# Shaping a minibinder against a Sphingobacterium acetyltransferase

The target is a putative acetyltransferase from Sphingobacterium. Its binding site combines one face of a helix with neighbouring strands.

Target sequence: MEISIRKGILSELPQIKELFAGTITSVCQTDYNAEQLEAWKSSISNTERWNNLIKNQYFIVAEIDKEIVGFASLDHGNYIDMLYVHKDFQRQGIAQRLYDHLEHKSKYSNMESLTADVSKTAKPFFERNGFTTIARQVQVRSAVEIVNYKMQKTF

Starting binder, 94 residues: MRLTPKEFLDKIVEMQRSGAKGANIFDAIDEAMSELGVNAYPYAKEVYEVVDFILAGRIEEGMKKLLRVLEASEVPKEAIEYFREVYELSKKEN

Every structure and outcome here is a prediction, with no affinity measurement behind it. Each step changes the binder's parent sequence, meaning the best design so far, and is judged against it.

## 1. Gly22 and Asn39

What follows from changing glycine 22 to phenylalanine and asparagine 39 to isoleucine, when they hydrogen-bond to the backbones of target Tyr108 and Ile5, respectively? The variant is predicted to bind much more weakly, with no reliable placement. Isoleucine cannot make a side-chain hydrogen bond and phenylalanine may crowd the helix; either could be responsible.

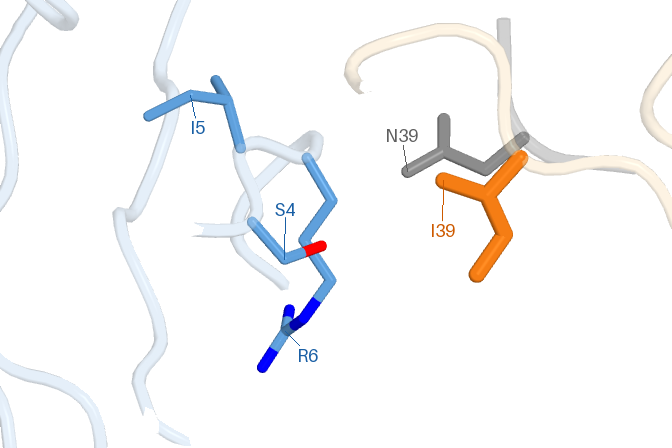
Asparagine 39 (gray) to isoleucine (orange), overlaid on the parent's pose, with target Ser4, Ile5 and Arg6 (blue). Only one of the repeated predictions is pictured each time, with dashes for its possible hydrogen bonds; some don't hold up in repeat predictions, and the text doesn't count them.

## 2. Ala23, Asp27 and Tyr48

Binder Ala23 touches target Lys105, Tyr108 and Ser109, Asp27 forms a salt bridge with that lysine, and Tyr48 lies against target His104 and Tyr108. What if we change alanine 23 to leucine, aspartate 27 to glutamate and tyrosine 48 to serine? The trio comes out far behind in the prediction, and its contacts are uncertain. Losing the aromatic ring is one possible cause.

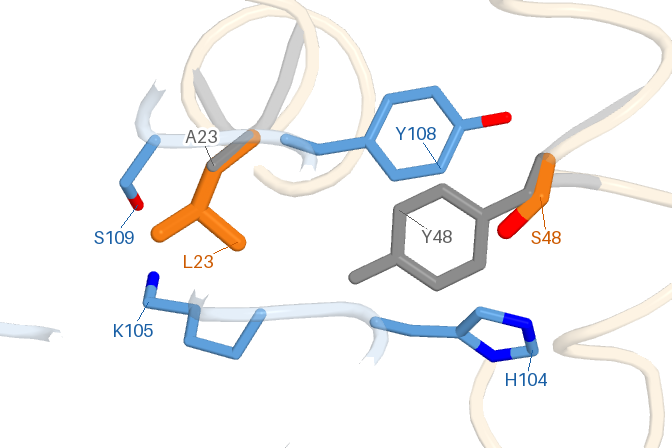
Alanine 23 to leucine and tyrosine 48 to serine, overlaid near target His104, Lys105 and Tyr108.

## 3. Ala72

Does changing alanine 72 to glycine matter, at a fourth-helix position without lasting target contact? It is predicted to be neutral, probably because glycine also stays clear of the target, and is not kept.

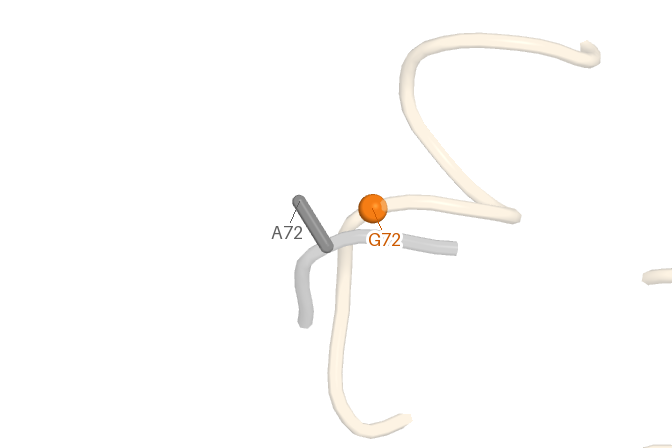
Alanine 72 to glycine, with no target residue nearby.

## 4. Tyr41 and Asp52

Binder Tyr41, in a loop, touches target Ile5, Lys7 and His101 and hydrogen-bonds to target Tyr58, while Asp52 hydrogen-bonds to target Tyr108. How do tyrosine 41 to methionine and aspartate 52 to serine fare? The pair is predicted to be strongly deleterious. No dependable complex emerges, perhaps because both hydrogen bonds suffer.

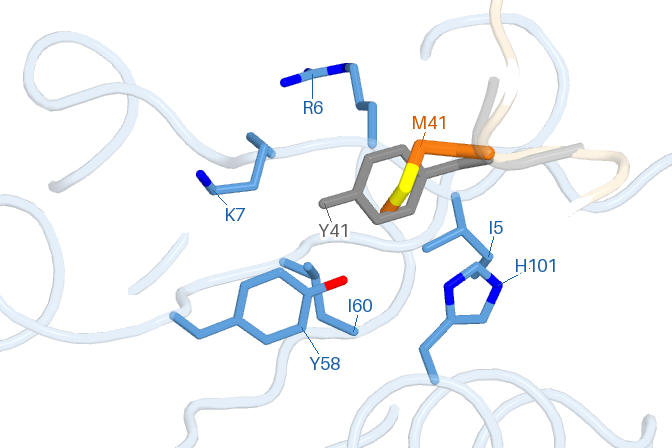
Tyrosine 41 to methionine, near target Ile5, Tyr58 and His101.

## 5. Ala44

What about alanine 44 to leucine, where the third helix only grazes target His101? This variant is predicted to bind more tightly and becomes the parent sequence. Leucine rests against target Asp100, His101 and His104, and binder Leu55 now reaches target Tyr108. The larger nonpolar side chain probably fills space that alanine leaves empty.

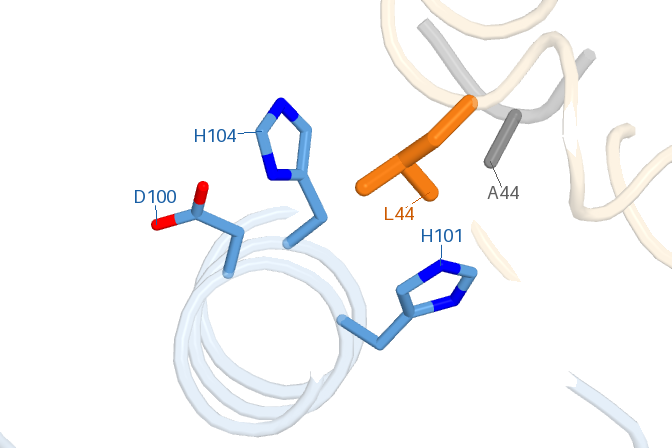
Alanine 44 to leucine, beside target Asp100, His101 and His104.

## 6. Ala23, Asp52 and Leu55

All three binder residues touch target Tyr108. What comes of changing alanine 23 to isoleucine, aspartate 52 to glutamate and leucine 55 to glutamine? Predicted binding is much weaker, with no trustworthy arrangement. Together they may spoil the fit around the tyrosine.

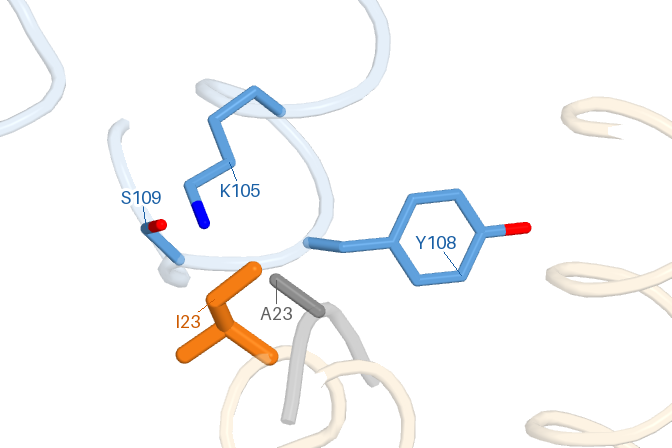
Alanine 23 to isoleucine, near target Lys105, Tyr108 and Ser109.

## 7. Asp52

What does aspartate 52 to tyrosine do, putting a ring in place of the third-helix carboxylate that bonds to target Tyr108? It comes out far behind in the prediction and cannot be placed reliably. The ring may be too long to preserve the hydrogen bond.

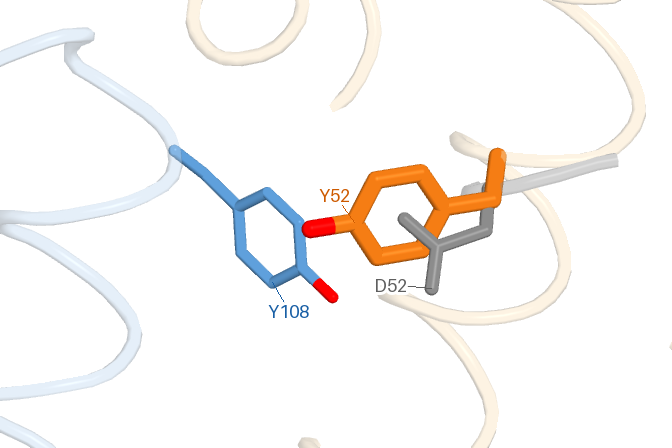
Aspartate 52 to tyrosine, beside target Tyr108.

## 8. Asp27

How does aspartate 27 to phenylalanine fare, where the second helix pairs with target Lys105? It is predicted to be strongly deleterious, leaving the docking uncertain. Phenylalanine cannot form the salt bridge, and its bulk may add a penalty.

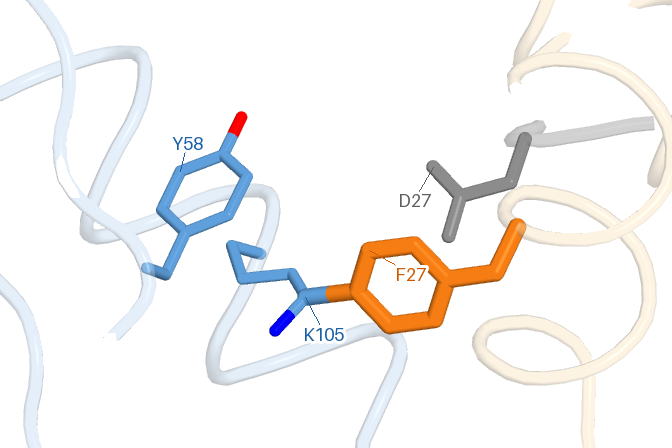
Aspartate 27 to phenylalanine, near target Tyr58 and Lys105.

## 9. Asp27

And if that partner of target Lys105 shrinks, with aspartate 27 to alanine? The variant is predicted to bind more weakly, though the loss is smaller than with phenylalanine. Alanine makes no lasting contact, suggesting that the salt bridge itself contributes.

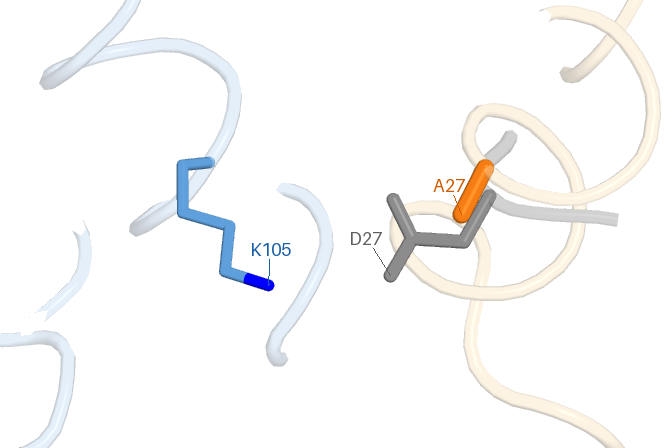
Aspartate 27 to alanine, beside target Lys105.

## 10. Asp52

What happens with aspartate 52 to tryptophan, again at the hydrogen bond to target Tyr108? Binding is predicted to be much weaker, with no convincing placement. As with tyrosine, a large ring seems a poor substitute for a compact hydrogen-bond acceptor.

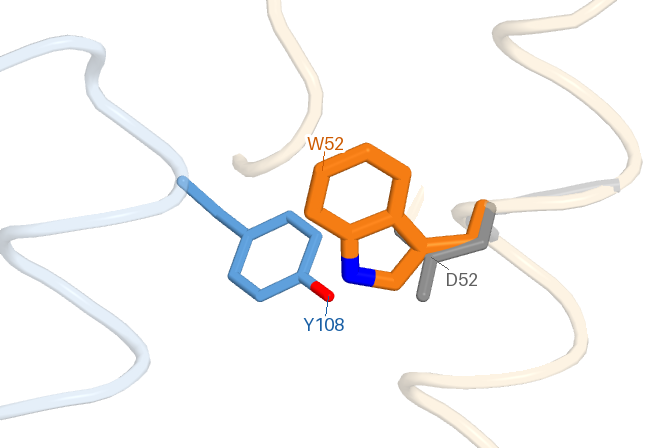
Aspartate 52 to tryptophan, overlaid on the parent's pose beside target Tyr108.

## 11. Ser34

Does serine 34 to glutamate matter, at a second-helix position with no persistent target contact? It comes out level in the prediction and is not kept. The added charge finds no steady partner on the target.

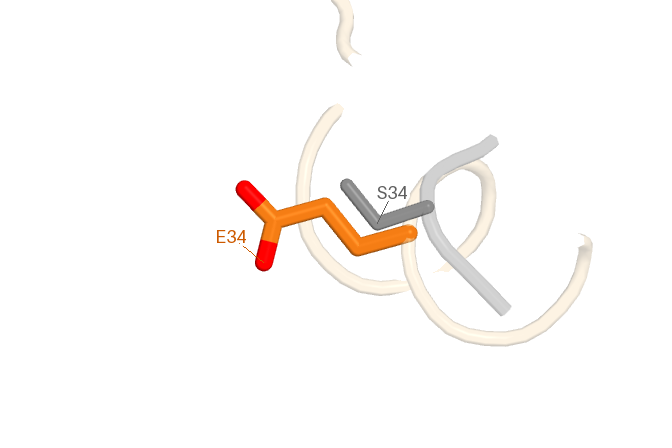
Serine 34 to glutamate, with no target residue nearby.

## 12. Pro42, Glu49 and Met63

None of these binder residues consistently touches the target. What follows from proline 42 to aspartate, glutamate 49 to lysine and methionine 63 to phenylalanine? The variant comes out far ahead in the prediction, and all three changes enter the parent sequence. Only Asp42 reaches the target, brushing its Ser4 and Ile5, so the contacts do not explain the gain.

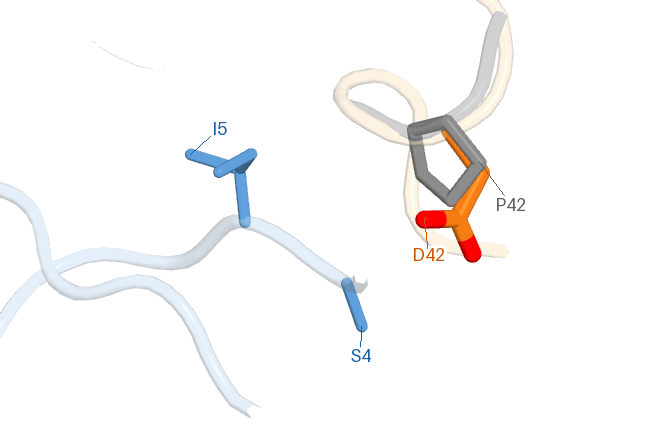
Proline 42 to aspartate, near target Ser4 and Ile5.

## 13. Tyr41

Binder Tyr41 now lies against target Ile5, Arg6, Tyr58 and His101. What does tyrosine 41 to glutamate do? It is predicted to be deleterious. Glutamate hydrogen-bonds to target Tyr58 and His101, and binder Asp42 gains bonds to target Ser4 and Ile5, but packing against target Arg6 and Tyr58 disappears. Nonpolar coverage may matter more here than extra hydrogen bonds.

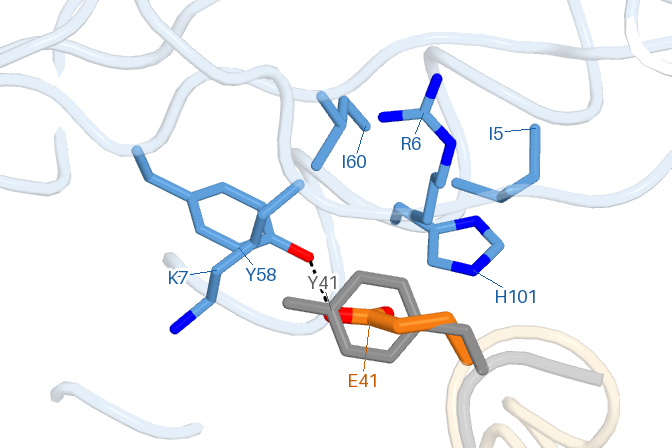
Tyrosine 41 to glutamate, near target Ile5, Arg6, Tyr58 and His101.

## 14. Lys21, Asn39 and Tyr48

These binder residues meet, respectively, the target's Ser109, its Ile5 backbone, and its His104 and Tyr108. What if we change lysine 21 to methionine, asparagine 39 to glutamate and tyrosine 48 to phenylalanine? The variant is predicted to bind much more weakly, and its position is unresolved. Losing asparagine's hydrogen-bond donor might contribute, but no change is isolated.

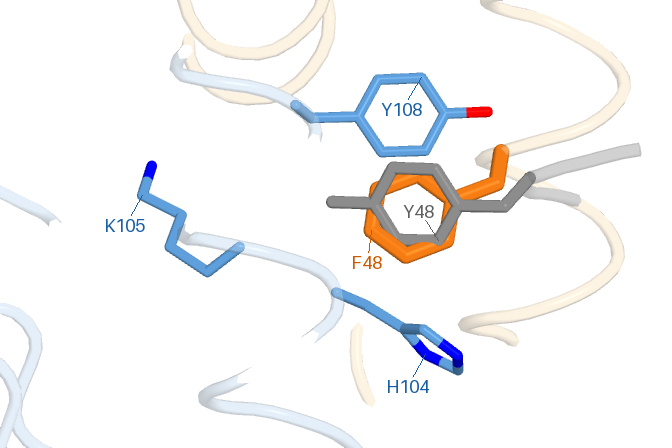
Tyrosine 48 to phenylalanine, near target His104, Lys105 and Tyr108.

## 15. Lys21, Ala23 and Tyr41

How do lysine 21 to histidine, alanine 23 to leucine and tyrosine 41 to methionine fare, where the old residues' target partners include Ser109, Tyr108 and Tyr58, respectively? They come out far behind in the prediction. Histidine bonds to target Asn110, leucine adds contact with target Lys105 and Ser109, and methionine loses target Tyr58. Binder Lys45 gains a salt bridge to target Asp100, but Asp27 loses its own, possibly because leucine crowds its partner.

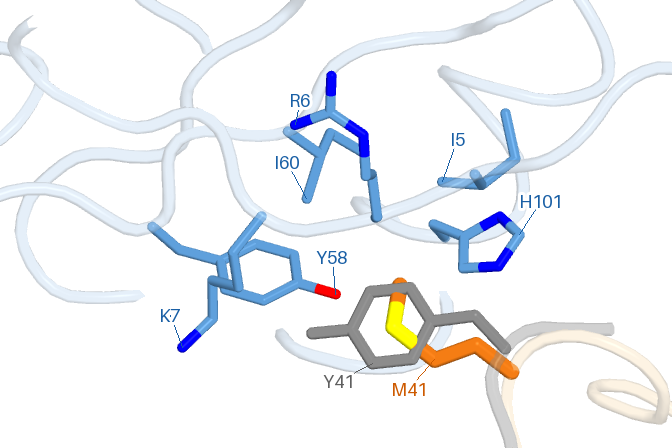
Tyrosine 41 to methionine, near target Ile5, Arg6, Tyr58 and His101.

## 16. Asn24 and Tyr41

Binder Asn24 has no lasting target contact, while Tyr41 spans the target's strands and its His101. What about asparagine 24 to aspartate with tyrosine 41 to leucine? The pair is predicted to be beneficial and joins the parent sequence. Leucine keeps target Ile5, Arg6 and His101 while giving up Tyr58, and binder Asp42 hydrogen-bonds to target Ser4 and the Ile5 backbone. Leucine may let the loop settle, though Asp24 could contribute without touching the target.

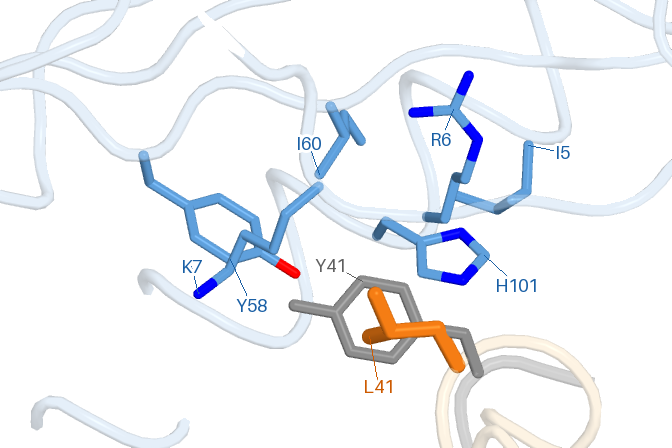
Tyrosine 41 to leucine, near target Ile5, Arg6, Tyr58 and His101.

## 17. Leu44

What does leucine 44 to glutamine do, against target Asp100, His101 and His104? The variant is predicted to bind more weakly. Glutamine bonds to the target's His101 backbone but loses its Asp100, and binder Leu55 leaves target Tyr108. The polar bond apparently cannot repay the lost packing.

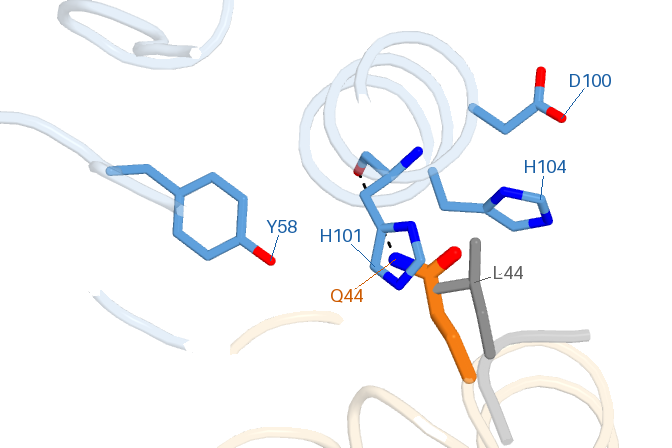
Leucine 44 to glutamine, near target Asp100, His101 and His104.

## 18. Leu41

How does leucine 41 to serine fare, against target Ile5, Arg6 and His101? It comes out behind in the prediction. Serine bonds to the target's Ile5 backbone but loses its Arg6, and binder Asp42 loses its hydrogen bonds. Serine is probably too small and polar to cover this patch.

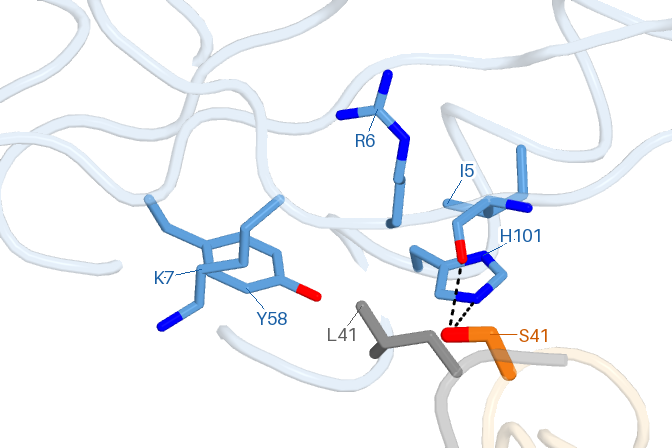
Leucine 41 to serine, near target Ile5, Arg6 and His101.

## What this target wants

The best design comes from step 16 and is predicted to bind much more tightly than the start. It carries Asp24, Leu41, Asp42, Leu44, Lys49 and Phe63.

Final sequence: MRLTPKEFLDKIVEMQRSGAKGADIFDAIDEAMSELGVNALDYLKEVYKVVDFILAGRIEEGFKKLLRVLEASEVPKEAIEYFREVYELSKKEN

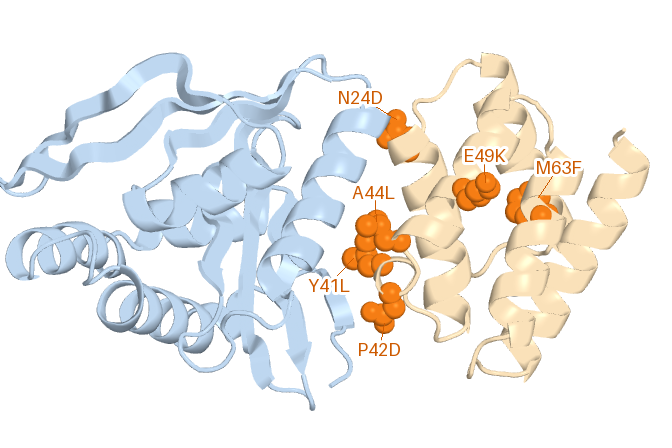
The final complex, with the target pale blue, the binder pale orange and the changed side chains as orange spheres.

Along the target helix, the predictions favor enclosing its Tyr108: binder Gly22 and Ala23 bond to the backbone, Tyr48, Val51 and Leu55 supply packing, and Asp52 offers a compact hydrogen-bond partner. They also favor aspartate at binder position 27 opposite target Lys105, and leucine at 44 against the target's histidines.

At the strands, the favored design has a medium-sized nonpolar residue, Leu41, with hydrogen bonds from binder Asn39 and Asp42. Leu41 and Asp42 each arrive alongside other changes, so their individual shares are uncertain.

The predictions disfavor aromatic rings at binder positions 27 and 52, removing the charge at 27, and trading nonpolar packing at 41 or 44 for polar side chains, even ones that add hydrogen bonds.